# Shaping a nanobody against a Spo0A homolog

A phenylalanine on a strand of the target lies among hydrophobic side chains, with lysines on the helices to either side. The target is a Stage 0 sporulation protein A (Spo0A) homolog from Eubacteriales, possibly a single domain of it, and the binder is a 125-residue nanobody. Every structure and binding effect described here is computed, not measured.

Target sequence: MVNGVLIVDDAAFMRLMLREVLQSADIPVAGEAATGDEGIFKYKSLNPDIVILDLTMPGTDGLNVLRILKSMNKDARVIICSSMGQKEIVKEAIKLGADAFIVKPFHANKVIETVQLVYSKSDV

Starting nanobody: QVQLVESGGGSVQAGGSLRLSCAASGNVSSLFIMGWFRQGPGKEREGVASIITKINLTYYTDSVKGRFTISQDNAKNTIYLQMNSLKPEDTAMYFCAGGEDDDFEYDDESTYAYWGRGTQVTVSS

Co-folded model of the target and the binder:
């Protein structure tokens, strides 16, 4: 857990909640982004271990952001955290290579457990 | 073919906790979803909790939300059901189930092709 987590979500309250949850478990937050474009830029500049990506950002196709991140780095670790949990969305996220999926609203324990699970997939 | 083996059942007083385990073996890479069903005395079998293992996405029936937690250990091909604040109405045979079909309904038995033999949970008042 060297570089930490990048949080990409347009809602400032959600970014604050996720930051506090991660920090309570000693998981570093590498940065935050409020748009998909900012998220992609910060992925390059911050080299985070994990991205937590919201799909419901206005003006942003979150599944397309996932696709772009994976095309930039096939080993990118992306957790989807979204209110959109319909089967079709879930299936597309899997097809695009999402590493985990959390449906909002969530408990803090779910976030921590999921981030820890995704870190363990690295097998290092 | 996939084999599912449950363990961890037993008797407990109301308010107590139990943790069920389900180990999967065989062609486990074919599994899309795993879950727990239960059948109480004189009742039909019902879905309890499920997990899409590749992305750790979980579902719960309303009667267990906040009390039960499904989780997984991918290295062991095992899922767990942590059952807290148990009530007499949770008394049932609990079955592990596994499905390969991504056209799923988490609480529908037809989603699941593989079934364990079940483990008994008894909650006394």
């Amino acid at each position: 857990m060297v570089n930490g987590v990048l949080i990409v979500d347009d809602a400032a309250f959600m970014r604050l909640m996720l930051r506090e949850v991660l920090q309570s478990a000693d998981i570093p937050v590498a940065g935050e982004a409020a748009t998909g474009d900012e998220g992609i830029f910060k992925y390059k500049s911050l080299n985070p271990d994990i991205v937590i990506l919201d799909l419901t950002m206005p003006g942003t196709d979150g599944l397309n952001v996932l696709r772009i991140l994976k095309s930039m780095n096939k080993d990118a670790r992306v957790i989807i955290c979204s209110s959109m949990g319909q089967k079709e969305i879930v299936k597309e996220a899997i097809k695009l290579g999402a590493d985990a999926f959390i449906v909002k609203p969530f408990h803090a324990n779910k976030v921590i457990e999921t981030v820890q699970l995704v870190y363990s997939k690295s097998d290092v | 073919q996939v084999q599912l083996v449950e363990s961890g059942g037993g008797s407990v007083q109301a308010g107590g906790s139990l943790r069920l385990s389900c180990a999967a073996s065989g062609n486990v890479s074919s599994l899309f979803i795993m879950g727990w069903f239960r059948q109480g005395p004189g009742k039909e079998r019902e879905g309890v909790a499920s997990i899409i293992t590749k992305i750790n996405l979980t579902y719960y029936t309303d009667s267990v939300k906040g009390r039960f937690t499904i989780s997984q250990d991918n290295a062991k091909n095992t899922i767990y059901l942590q059952m807290n604040s148990l009530k007499p109405e949770d008394t049932a045979m609990y079955f592990c189930a596994g499905g390969e079909d991504d056209d799923f309904e988490y609480d529908d038995e037809s989603t699941y092709a593989y079934w364990g033999r079940g483990t008994q949970v008894t909650v006394s008042s």

Numbering runs sequentially along each chain and follows no antibody scheme.

The phenylalanine is target F101. At the start, the binder's CDR2 loop rests I55 and L57 against it, while F32 of CDR1 touches target I94 and the acidic CDR3 loop meets target K87 and K91. Every swap is in the binder, and each candidate is compared with the baseline, the best design so far.

## F104→Y

With F104→Y, the binder likely ranks above the baseline in binding. Both rings at this CDR3 position lie against target K87, and the backbone hydrogen bond to that lysine persists. The added hydroxyl may suit the polar surroundings, although no new contact here explains the gain. This candidate becomes the baseline.

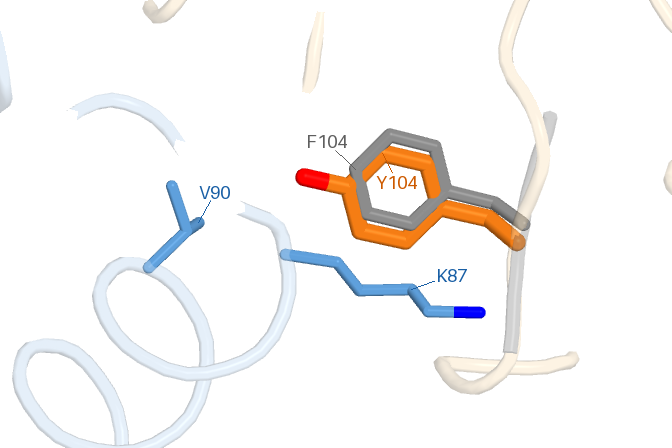
F104→Y near target K87 and V90, with the old side chain gray, the new one orange and target residues blue. Here and below, any dashes link polar atoms that lie close in one sampled model; a bond that most other predictions lack is treated as absent in the text.

## I55→V and Y106→W

With I55→V and Y106→W, the predicted interaction is essentially undisturbed. Valine is one carbon smaller than isoleucine, yet it still nestles against target I94, A100 and F101 and keeps the backbone-to-backbone hydrogen bond with F101. Neither ring at CDR3 position 106 holds a lasting contact with the target. The baseline stays.

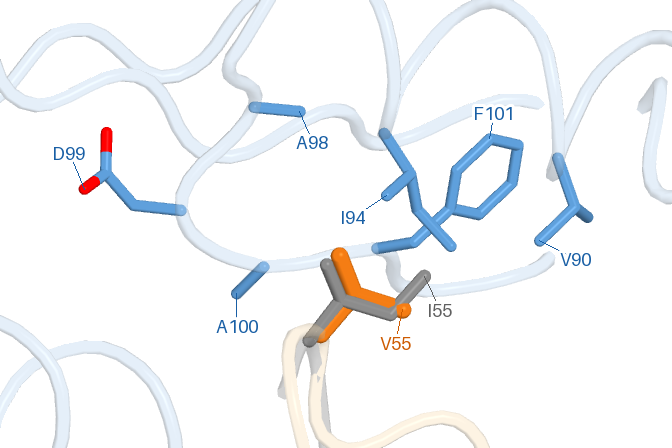
I55→V beside target I94, A100 and F101.

## I55→V and Y59→F

In this model, I55→V with Y59→F appears to leave the binder worse at binding the target. V55 again preserves the isoleucine's contacts. In CDR2, Y59 grazes target G85 and V90, whereas phenylalanine, lacking the hydroxyl, makes no steady contact. So faint a loss is an uncertain explanation, and the pair is set aside.

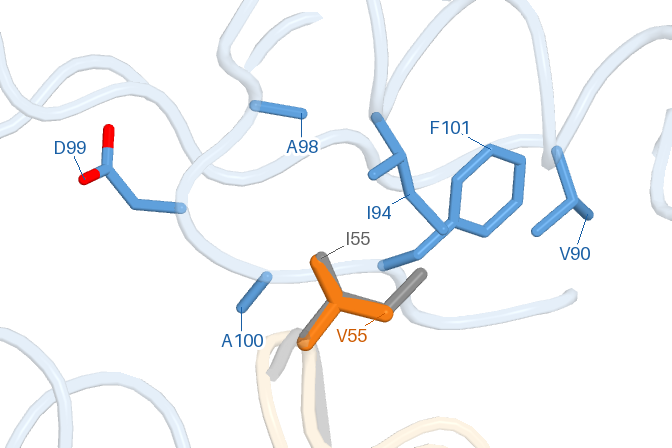
I55→V among target V90, I94 and F101.

## I52→T and D102→N

For I52→T with D102→N, the model expects binding to fall sharply. In the baseline, I52 of CDR2 brushes target V90 and I94, and D102 of CDR3 brushes target K87 and K91. The candidate cannot be placed reliably, so its contacts are unknown. Added polarity beside hydrophobic residues, lost charge beside lysines, or both could be responsible. Neither swap is kept.

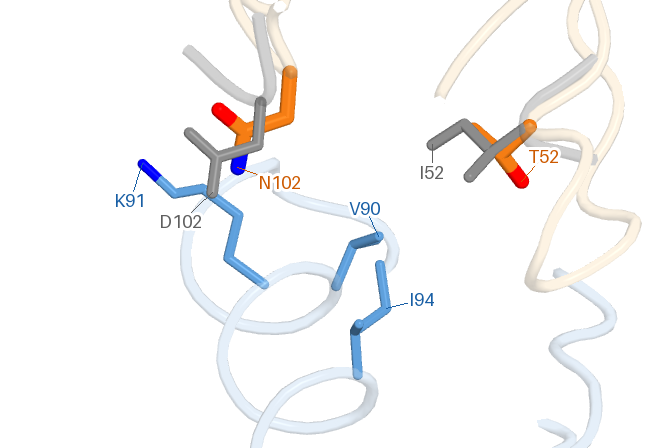
D102→N and I52→T laid onto the baseline's pose, near target V90, K91 and I94.

## F32→H

As far as predicted binding goes, F32→H is highly detrimental. The phenylalanine leans on target I94, while the histidine candidate has no dependable pose. A smaller, more polar ring is probably a poor partner for isoleucine's hydrocarbon side chain. F32 stays.

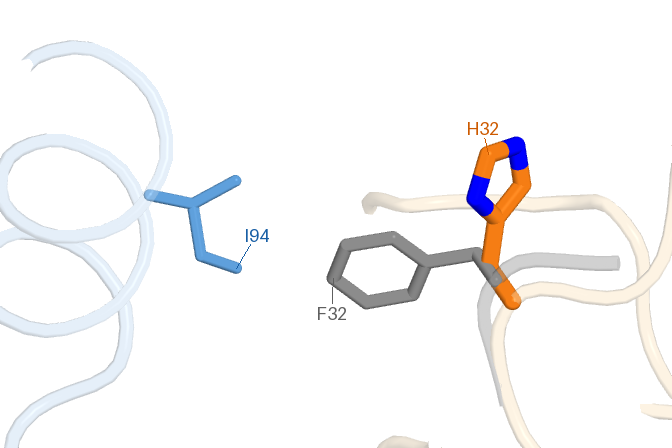
F32→H beside target I94.

## N56→D

With N56→D, the binder is expected to bind less tightly. In the baseline, this CDR2 asparagine hydrogen-bonds to target E113 and T114, and through its backbone to target K110. Aspartate keeps the backbone bond, adds a salt bridge to K110 and touches target L117, but loses the bonds to E113 and T114.

A new salt bridge is therefore no guarantee of improvement. Aspartate's side chain cannot normally donate a hydrogen bond, and its charge may be unwelcome near E113. The swap is dropped.

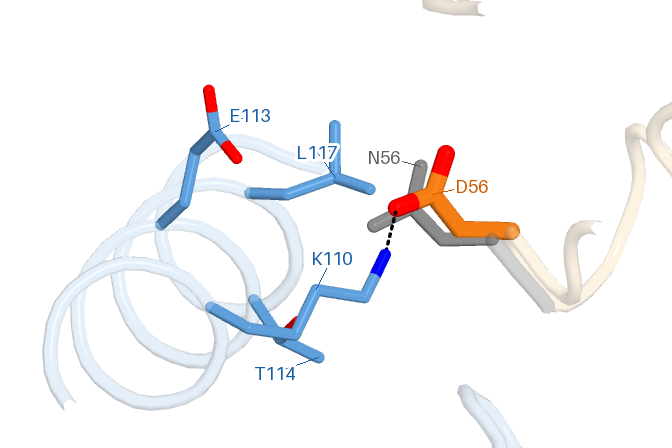
N56→D among target K110, E113, T114 and L117.

## I55→V and D102→Y

With I55→V and D102→Y, the binder likely ranks far below the baseline in binding. V55 keeps its usual contacts, and Y102 lies against target K91, which the aspartate only skims. Because valine is tolerated in another candidate, suspicion falls on position 102, where packing may not compensate for the lost negative charge. The baseline is unchanged.

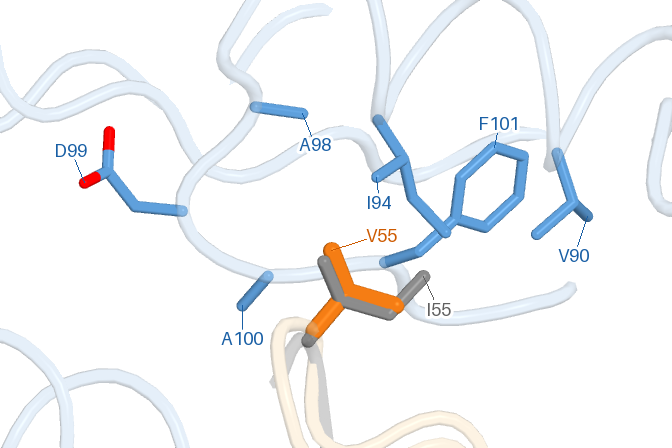
I55→V near target I94, A100 and F101.

## I55→F, L57→F and Y59→F

Due to I55→F, L57→F and Y59→F, the predicted interaction is severely undermined. In the baseline, I55 fits against target I94, A100 and F101, L57 against target V90 and F101, and Y59 sits at the fringe. No convincing pose emerges for the candidate. Rigid rings at 55 and 57 may crowd the patch, though no one swap can be blamed. All are discarded.

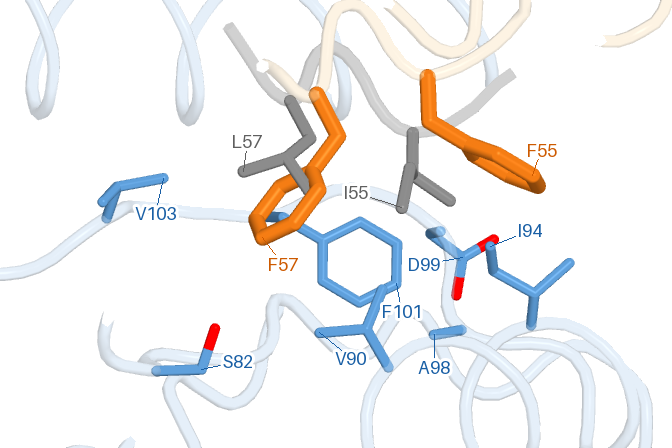
I55→F and L57→F around target V90, I94, F101 and V103.

## I55→V, N56→S and Y104→W

In this model, I55→V, N56→S and Y104→W appear to leave the binder no better or worse at binding. W104 retains the contacts with target K87 and spreads onto target V90 and K91, while V55 packs as before. S56 keeps only the backbone bond to target K110, and binder K54 loses its backbone bond to target K121. Gains and losses may cancel, and the baseline stands.

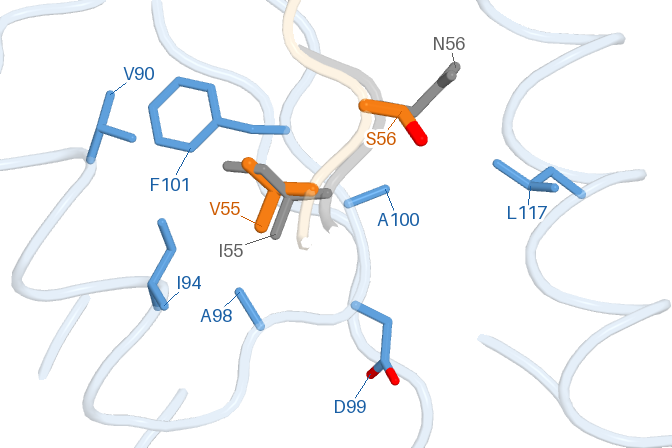
I55→V and N56→S with target I94, F101 and L117.

## D102→G and D103→Q

For D102→G with D103→Q, the model expects binding to drop steeply. In the baseline, D103 forms a salt bridge with target K87, and D102 lies near that lysine and K91. The candidate has no trustworthy pose. Removing both charges plausibly weakens the attraction, and glycine may also loosen CDR3. Both aspartates stay.

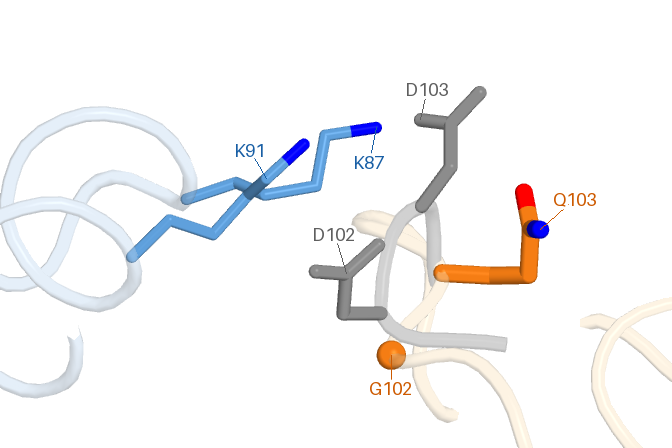
D102→G and D103→Q laid onto the baseline's pose, near target K87 and K91.

## I55→V, E105→Q and Y106→W

As far as predicted binding goes, the combination of I55→V, E105→Q and Y106→W is neutral. Glutamine gives up the salt bridge between E105 and target K87, V55 keeps its contacts, and W106 remains unengaged. The result resembles that of I55→V and Y106→W alone, suggesting that this salt bridge is dispensable. Nothing is carried forward.

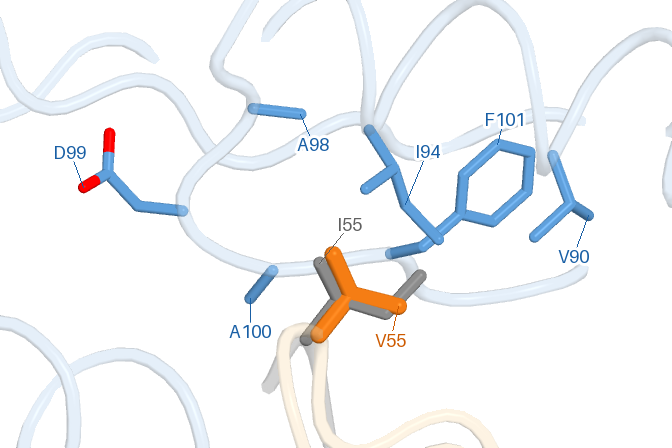
I55→V against target I94, A100 and F101.

## K54→H

With K54→H, the binder is expected to bind far less tightly. K54 of CDR2 hydrogen-bonds to target K121 through its backbone, and the histidine candidate cannot be positioned with confidence. That bond does not explain the result, since an earlier candidate loses it without a net penalty. Lysine's charge or flexibility may matter, and it is retained.

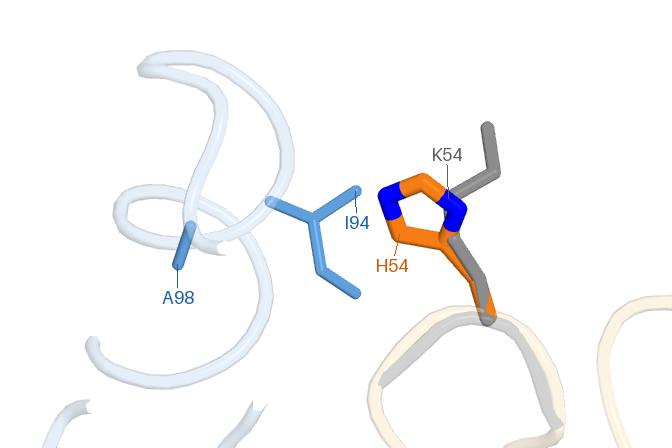
K54→H laid onto the baseline's pose, near target I94 and A98.

## T53→R, N56→M and E105→Q

With T53→R, N56→M and E105→Q, the binder likely ranks above the baseline in binding. M56 trades the hydrogen bonds to target E113 and T114 for packing on target L117, keeping the backbone bond to K110. Neither threonine nor arginine at CDR2 position 53 engages the target steadily. Target K87 loses its salt bridge to position 105 and its hydrogen bond to the Y104 backbone.

Methionine may cover L117 without aspartate's charge penalty, but the credit belongs to the swaps as a group. This candidate becomes the baseline.

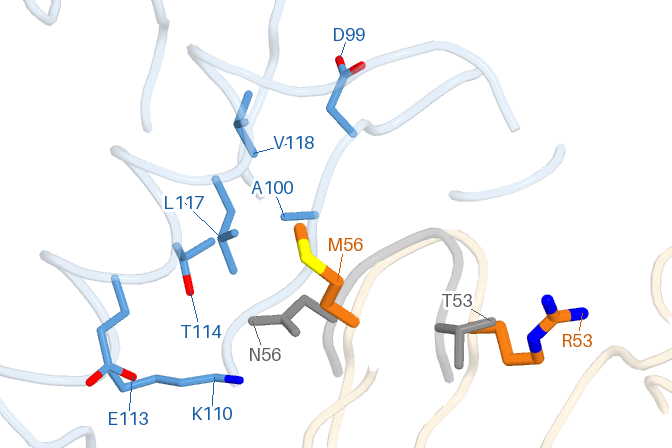
N56→M and T53→R near target D99, K110, E113 and L117.

## I55→V and Y59→F, with R53, M56 and Q105 present

Due to I55→V and Y59→F, the predicted interaction is reinforced. V55 keeps the isoleucine's contacts and also reaches target A98, and the Y104 backbone regains its bond to target K87. F59 again gives up the tyrosine's light touch on target G85 and V90.

The same pair lowers predicted binding on the earlier baseline, so its effect depends on context, perhaps because the remodelled CDR2 seats differently. Both swaps join the baseline.

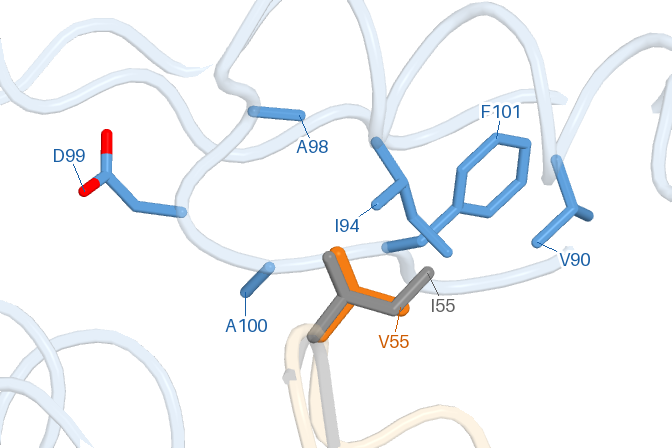
I55→V with target I94, A98, A100 and F101.

## L57→I, D102→Y and D103→R

In this model, L57→I, D102→Y and D103→R appear to leave the binder much worse at binding. In the baseline, L57 contacts target V90, F101 and V103, while D102 and D103 form salt bridges with target K91 and K87, respectively. The candidate yields no reliable pose. Losing both acids and bringing arginine near a lysine is a plausible cause, though isoleucine's different branching may contribute. The baseline stays.

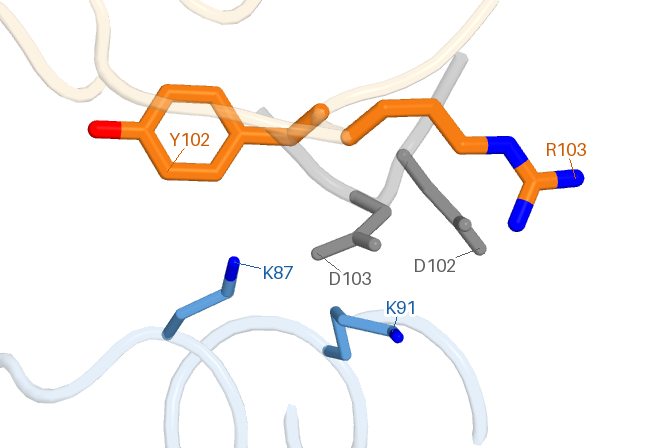
D102→Y and D103→R laid onto the baseline's pose, near target K87 and K91.

## The resulting design

The best design overall carries T53→R, I55→V, N56→M, Y59→F, F104→Y and E105→Q. It is predicted to bind far better than the starting nanobody, and its interface is modelled with confidence.

Final nanobody: QVQLVESGGGSVQAGGSLRLSCAASGNVSSLFIMGWFRQGPGKEREGVASIIRKVMLTFYTDSVKGRFTISQDNAKNTIYLQMNSLKPEDTAMYFCAGGEDDDYQYDDESTYAYWGRGTQVTVSS

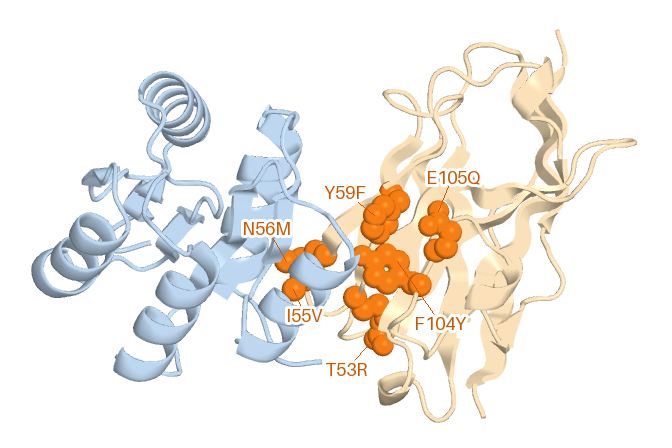
The final complex, with the target pale blue, the binder pale orange and side chains that differ from the start as orange spheres.

## What this target wants from a binder

The predictions favor nonpolar side chains of moderate size over the patch around target F101: valine or isoleucine at binder position 55, with its backbone bonded to F101, and leucine at 57. They also favor phenylalanine at 32 against target I94 and an uncharged residue at 56, where the best design sets methionine against target L117.

Beside target K87 and K91, they favor aspartates at binder positions 102 and 103 and an aromatic ring at 104, with tyrosine ahead of phenylalanine. Every candidate that replaces D102 fares far worse, although each carries other swaps too. The charge at 105 appears optional.

The predictions argue against histidine at 32 or 54, aspartate at 56, and phenylalanines at 55, 57 and 59 together. They also favor judging small swaps in context, since the same pair can hurt one baseline and help another.